Antibody substitutions against a winged helix DNA-binding protein

The target is a winged helix DNA-binding protein from Bacteroidota.

Target sequence: MNDSICLMKDVLKAFNEFEKSLLKVHSLSLNEAMLLCMLGEYGKGKGHLSASEIAEITGFTASHTSKVLRSAESRNWISRSLCDQDRRKMHFELTPAGLNKLKQLKGTPVEVPELLKKLL

Starting antibody Fv, each chain numbered sequentially: VH: QVQLVQSGAEVKKPGASVKVSCKASGYTFTDYFMNWMRQAPGQGLEWMGWIITDDGGTTYADKFQGRVTFTLDTSISTAYMELSRLRSDDTAVYYCARDESWLIDAAYWGQGTLVTVSS VL: DVVMTQSPLSLPVTLGQPASISCRSSQSLVSAFGVNYLHWYLQKPGQSPQLLIYLASDRFSGVPDRFSGSGSGTDFTLKISRVEAEDVGVYYCMQSFELPYTFGQGTKLEIK

Predicted starting complex, target first:
Amino acid sequence: MNDSICLMKDVLKAFNEFEKSLLKVHSLSLNEAMLLCMLGEYGKGKGHLSASEIAEITGFTASHTSKVLRSAESRNWISRSLCDQDRRKMHFELTPAGLNKLKQLKGTPVEVPELLKKLL
Amino acid sequence: QVQLVQSGAEVKKPGASVKVSCKASGYTFTDYFMNWMRQAPGQGLEWMGWIITDDGGTTYADKFQGRVTFTLDTSISTAYMELSRLRSDDTAVYYCARDESWLIDAAYWGQGTLVTVSS
Amino acid sequence: DVVMTQSPLSLPVTLGQPASISCRSSQSLVSAFGVNYLHWYLQKPGQSPQLLIYLASDRFSGVPDRFSGSGSGTDFTLKISRVEAEDVGVYYCMQSFELPYTFGQGTKLEIK
């Protein structure tokens, strides 16, 4: 019954090692890195995303999404604005600092553990 | 109005070094990466690396690692590429190129600088 | 390194006729979000390269609508619906999915 949970030990270890390396080399969490990548790629056609769109794409809860957004915003990697006349949603987009952080990630890649490479 | 203006053509002997400049105008220089490419006569294009104009961080293609150095003078919005220990097969036109965004790579190119290496 | 292979390498075309250029990568260029990091450049005689198509299918500012790009993953195509004299030059595809950025060998388009 616990066989699938016990097998998760190696998967969790691989994620932890990857995030440790990411924090050491680039000083950001995996969740922050995912957020920046999403905003970078959604620039095509939109240029920005709402918090609800980010939560839907990542599968994060609304409260976890808000926490990651606040962290990235405090680092000046993203900025928020009200989009045109839509008063119900704030929109987020990369700043020049956020774009530079994405380029740093691309220029100095962190090694992906072998176990995780099989999923990619 | 993005404009990248490079320094003039150079003739060098094997073993020497060359430094090519790329002066940017029409935008905030520190907001965008600067790429360097080259093209040997009658040959295709080759990416040499980039420099982060905000903090000076560099990434070099492995082929050029140890021979190429990218630098900046942000006070005059200028990027530099220096290639050392020149060989005859380094004869090429060297280009700087700026990205437009995360999604649009190498959108604006300088006019190119011919570097000729001959004995 | 990602190897980019273009075909044909030489493309003589009658003025006013369509042209098609193929670009194939040694690995997939599509991101987890469905974005293809493949770009097309034209280098006219005596000029620096100019961006035509970014992200496989999007025309850069000022590029005529007779140019179109398509494809995904490893196979990409640039089409010119009706070739004009100003379209002469060498066409390059470039991948920016991973470093180092790499270019195809080029396709020289000429009017016959």

All structures here are computed, so read every effect on binding as a prediction rather than a measurement.

1. VH Trp50 rests against target Lys103 and Lys106, and the backbone of VL Ser96 hydrogen-bonds to the latter. Does predicted binding go up, go down or stay flat with VH p.Trp50Glu + VL p.Ser96Trp? Down, sharply. No reliable binding arrangement emerges, so contacts cannot explain why. Losing a broad aromatic surface or crowding in a new one could be responsible.

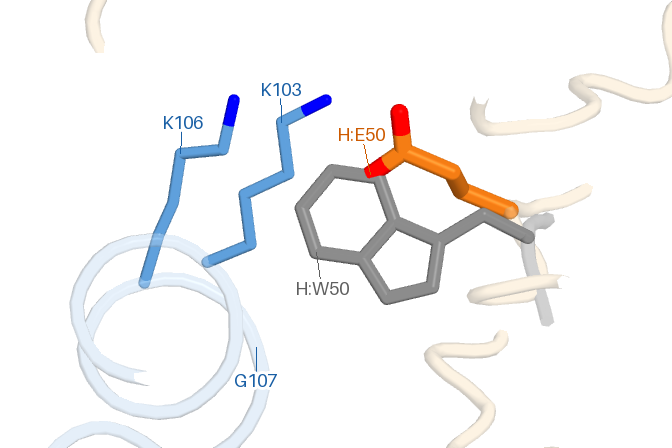
VH p.Trp50Glu is shown near target Lys103 and Lys106, with the old side chain gray, the new one orange and target residues blue. In every panel, a dashed line is a polar contact in that particular model; some don't hold up in repeat predictions, and the text doesn't count them.

2. VH Gly57 makes no steady contact with the target. Is VH p.Gly57Lys expected to increase affinity? No; little change is expected. The lysine only grazes target Gln104, probably too lightly to matter.

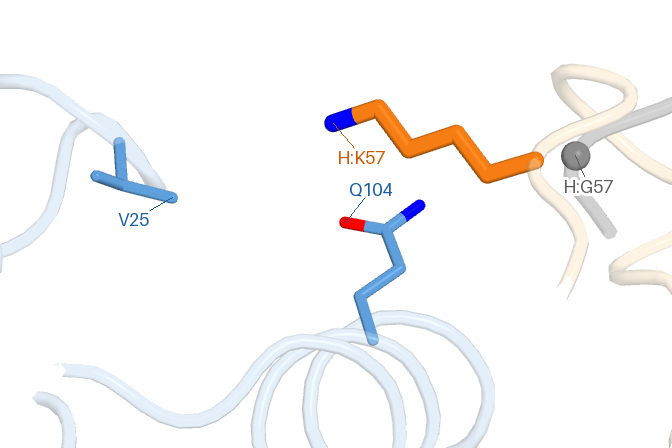
VH p.Gly57Lys is shown with target Val25 and Gln104.

3. VL Asp58 forms a salt bridge with target Lys44. Would VL p.Asp58Asn make a stronger or a weaker candidate? Neither; it is predicted to be equivalent. The neutral amide loses the bridge and scarcely reaches the lysine, suggesting that this charge pair contributes little.

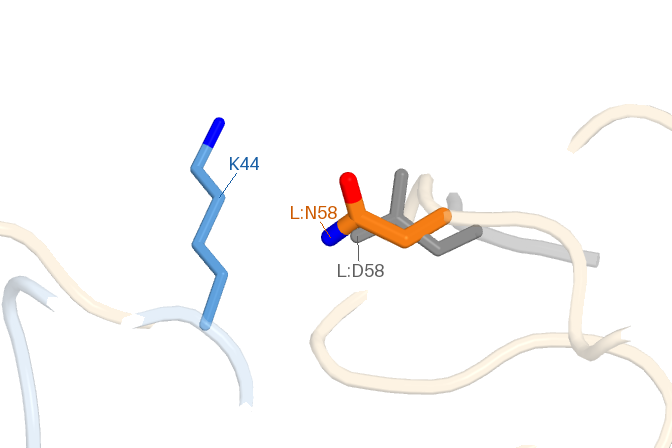
VL p.Asp58Asn is shown with target Lys44.

4. VL Val35, in CDR-L1, lies against target Glu41. Which way does VL p.Val35Asn move predicted binding? Up, and this becomes the working design. Asparagine hydrogen-bonds to both the backbone and the side chain of target Glu41. A small amide probably suits this polar spot better than valine, whose side chain offers no hydrogen bonds.

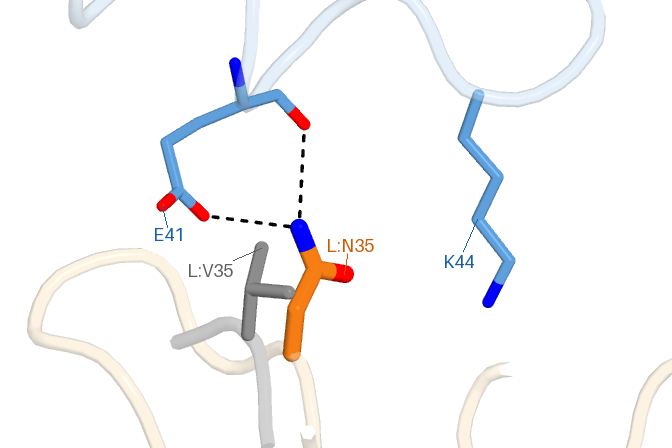
VL p.Val35Asn is shown with target Glu41 and Lys44.

5. VH Leu103 touches target Glu41 and Lys44, while VL Leu99 touches target Lys106. Is VH p.Leu103Tyr + VL p.Leu99Trp expected to raise affinity? No; a large decrease is expected. The antibody cannot be placed on the target with confidence, so its new contacts are unknown. Either aromatic side chain may be too bulky for the space leucine fills.

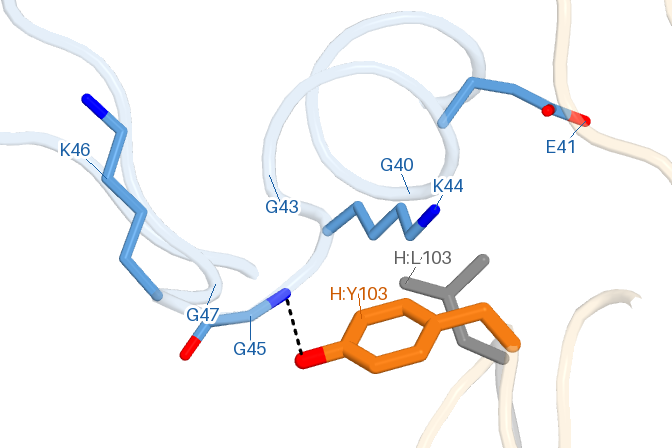
VH p.Leu103Tyr is shown with target residues including Gly40, Glu41 and Lys44.

6. VL Ser31 and VL Tyr37 both hydrogen-bond to target Glu41. Would VL p.Ser31Asp + VL p.Tyr37Phe bind more strongly or more weakly? Far more weakly, by prediction. Aspartate brings a negative charge close to the glutamate, and phenylalanine keeps the packing but lacks the bonding hydroxyl. VL Asn35 also loses its bond to the glutamate side chain, although VH Trp102 gains one. Repulsion and lost donors are both plausible causes.

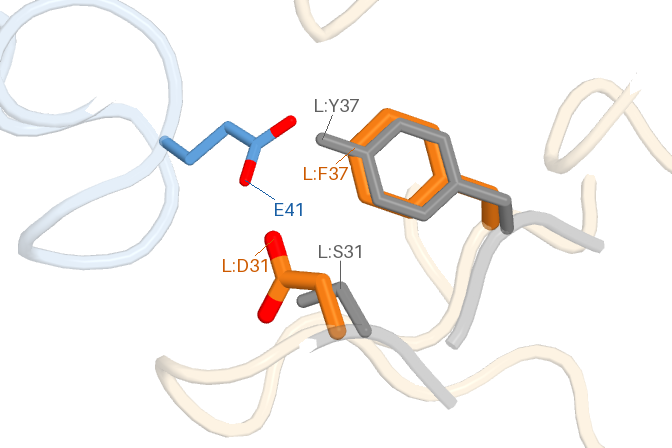
VL p.Ser31Asp + VL p.Tyr37Phe is shown with target Glu41.

7. VH Phe33 sits against target Lys103, and VL Phe97 just brushes target Lys106. Is modeled binding up, down or flat with VH p.Phe33Val + VL p.Phe97Leu? Up, and both substitutions join the working design. Valine keeps the contact with target Lys103, and the leucine backbone hydrogen-bonds to target Lys106. VH Leu103 also reaches target Gly40, and VL Phe33 reaches target Cys37. Smaller side chains may let the loops settle closer, though neither substitution can be credited alone.

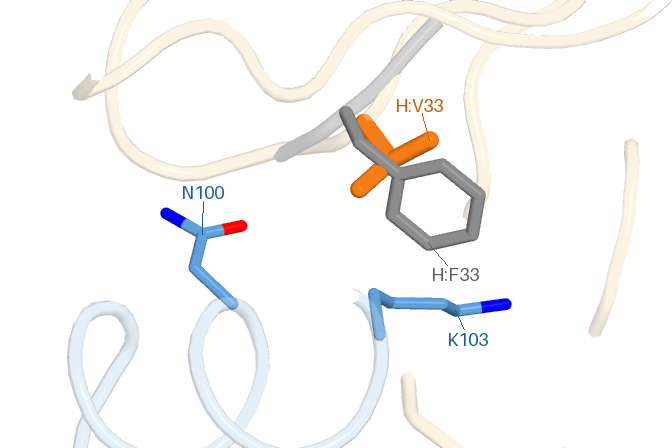
VH p.Phe33Val is shown with target Asn100 and Lys103.

8. VH Asp105, in CDR-H3, forms a salt bridge with target Lys103. Should VH p.Asp105Tyr increase affinity? No; it is expected to stay about level. Tyrosine only skims target Lys103 and Lys106. VH Asp99 also pairs with target Lys103, which may make the lost bridge dispensable.

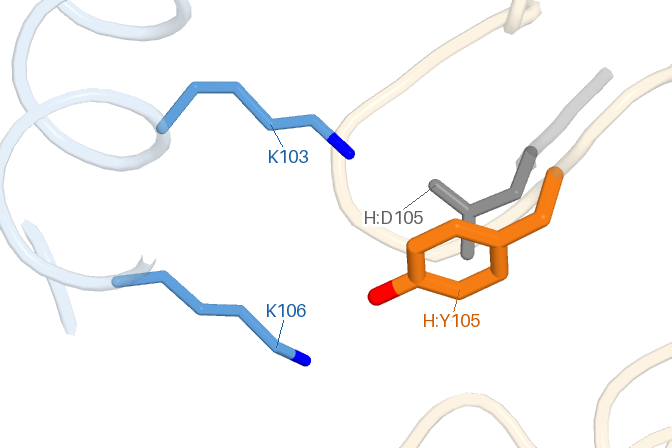
VH p.Asp105Tyr is shown with target Lys103 and Lys106.

9. VH Asp54 touches and hydrogen-bonds to target Asn100, while VL Tyr101 grazes target Lys103 and Lys106. Would VH p.Asp54Gly + VL p.Tyr101Glu be a stronger or a weaker candidate? Neither, the prediction suggests. Glycine hardly meets target Asn100, and glutamate finds no steady partner. The backbone bond from VH Thr30 to target Asn100 also goes, as does the contact of VH Leu103 with target Gly40. These interactions seem to count for little, unless the substitutions offset each other.

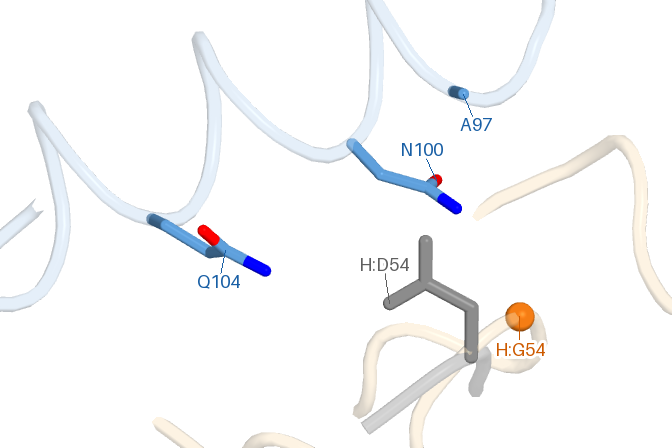
VH p.Asp54Gly is shown with target Ala97, Asn100 and Gln104.

10. VH Gly57 has no steady target partner, while VL Tyr37 leans on and hydrogen-bonds to target Glu41. Where does predicted binding go with VH p.Gly57Lys + VL p.Tyr37Arg? Up, and the working design takes both. Lysine lies against target Gln104, and arginine forms a salt bridge with target Glu41, which also gains packing and a hydrogen bond from VH Trp102. Since the lysine alone changes little in design 2, arginine is the likelier contributor, despite sitting near the positive charge of target Lys106. It is not tested alone, however.

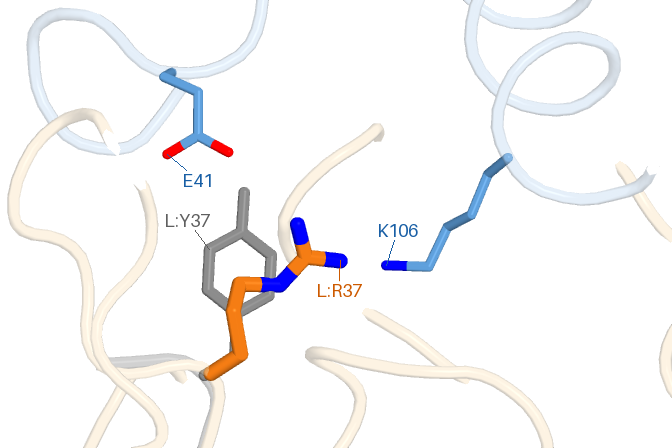
VL p.Tyr37Arg is shown with target Glu41 and Lys106.

11. VH Leu103 rests on target Glu41 and Lys44, and VH Asp105 pairs with target Lys103. Is VH p.Leu103Arg + VH p.Asp105Glu expected to improve affinity? No; no real change is expected. Glutamate preserves the salt bridge, while arginine only brushes target Gly40, Glu41 and Tyr42. VL Leu55 loses contact with target Lys44 as VL Tyr101 gains contact with target Lys106, so losses and gains may balance.

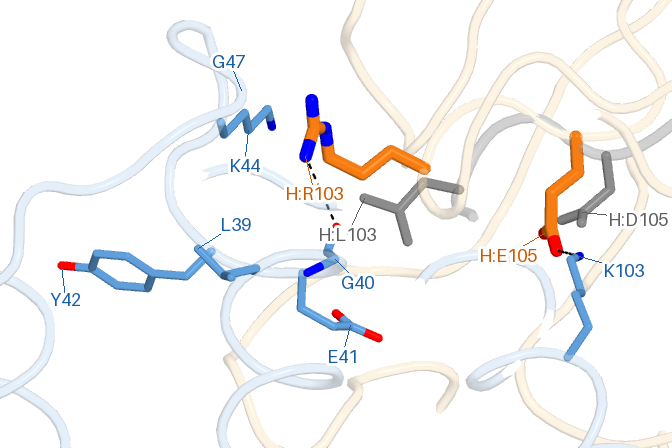
VH p.Leu103Arg + VH p.Asp105Glu is shown with target residues including Glu41, Lys44 and Lys103.

12. The backbone of VL Leu97, in CDR-L3, hydrogen-bonds to target Lys106. Would VL p.Leu97Thr strengthen or weaken binding? Neither; the two are modeled as equivalent. Threonine keeps the bond, probably because it requires only main-chain atoms from this position.

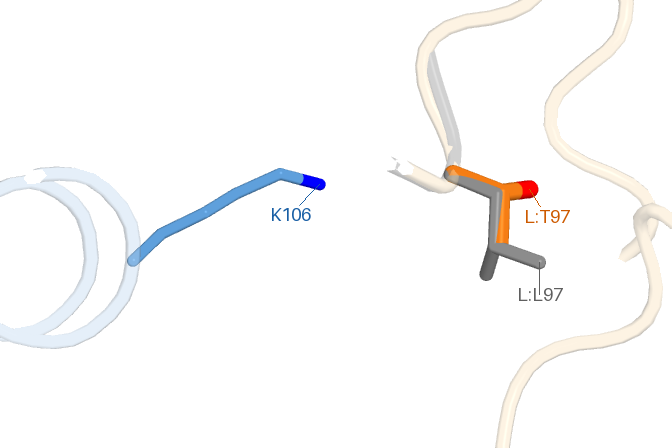
VL p.Leu97Thr is shown with target Lys106.

13. VH Asp54, in CDR-H2, still contacts and hydrogen-bonds to target Asn100. Is computed binding up, down or flat with VH p.Asp54Gly alone? Flat. As in design 9, glycine makes only faint contact and VH Thr30 loses its backbone bond. Hydrogen bonds to target Asn100 seem to add little, perhaps because water can replace them.

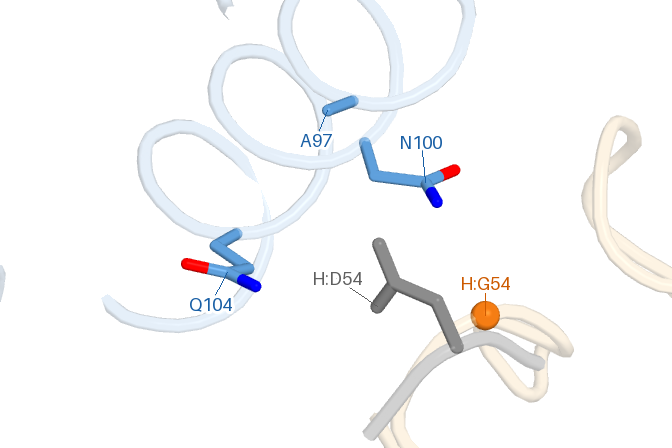
VH p.Asp54Gly is shown beside target Ala97, Asn100 and Gln104.

14. VH Lys57 lies against target Gln104, and VL Leu97 bonds through its backbone to target Lys106. Is VH p.Lys57Glu + VL p.Leu97Tyr expected to increase affinity? No; about the same affinity is expected. Glutamate hydrogen-bonds to target Thr108 instead, and tyrosine retains the backbone bond. Neither position appears to demand one particular side chain.

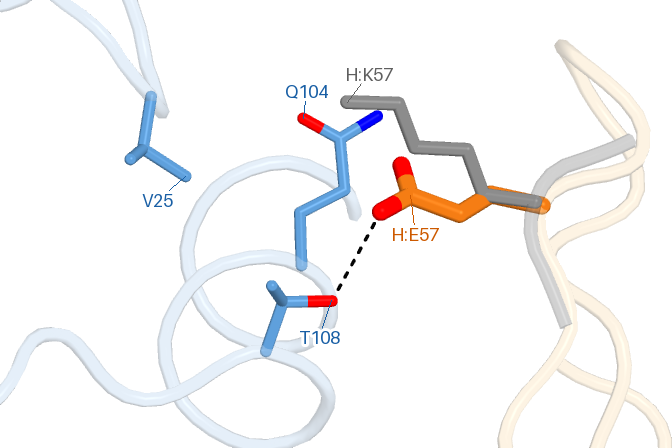
VH p.Lys57Glu is shown with target Val25, Gln104 and Thr108.

Design 10 is the best overall and is predicted to bind far better than the start. It carries VH p.Phe33Val + VH p.Gly57Lys + VL p.Val35Asn + VL p.Tyr37Arg + VL p.Phe97Leu.

Final sequence: VH: QVQLVQSGAEVKKPGASVKVSCKASGYTFTDYVMNWMRQAPGQGLEWMGWIITDDGKTTYADKFQGRVTFTLDTSISTAYMELSRLRSDDTAVYYCARDESWLIDAAYWGQGTLVTVSS VL: DVVMTQSPLSLPVTLGQPASISCRSSQSLVSAFGNNRLHWYLQKPGQSPQLLIYLASDRFSGVPDRFSGSGSGTDFTLKISRVEAEDVGVYYCMQSLELPYTFGQGTKLEIK

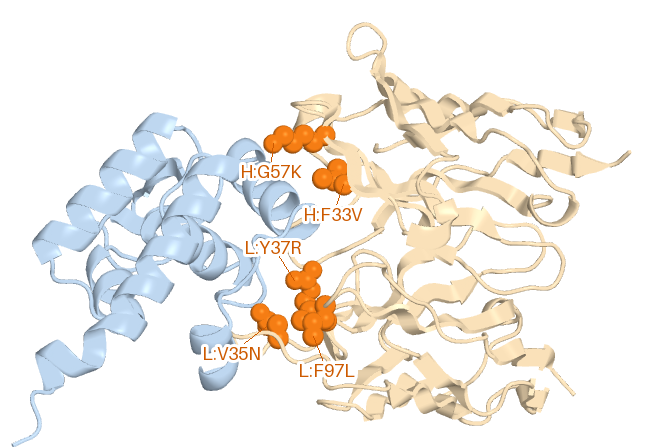
The whole final complex is shown with the target pale blue, the binder pale orange and the side chains that differ from the start as orange spheres.

What does this target want from a binder? Above all, the predictions favor hydrogen-bond donors and a positive charge around target Glu41, supplied by VL Ser31, Asn35 and Arg37. Around target Lys103 and Lys106, the favored design keeps aromatic packing from VH Trp50 and Trp102, a negative charge at VH Asp99, aliphatic contact from VL Leu99, and backbone bonds from VL Ser96 and Leu97. VH Val33 and VL Leu97, taken together, are preferred over two phenylalanines.

The predictions leave room for variation at VH positions 54, 57 and 105 and at VL positions 58 and 97, so a modeled salt bridge or hydrogen bond is not necessarily an important one. They disfavor three combinations, each tested only as a pair: an acid at VL 31 with no donor at VL 37, an acid replacing VH Trp50 with added bulk at VL 96, and large aromatics replacing VH Leu103 and VL Leu99.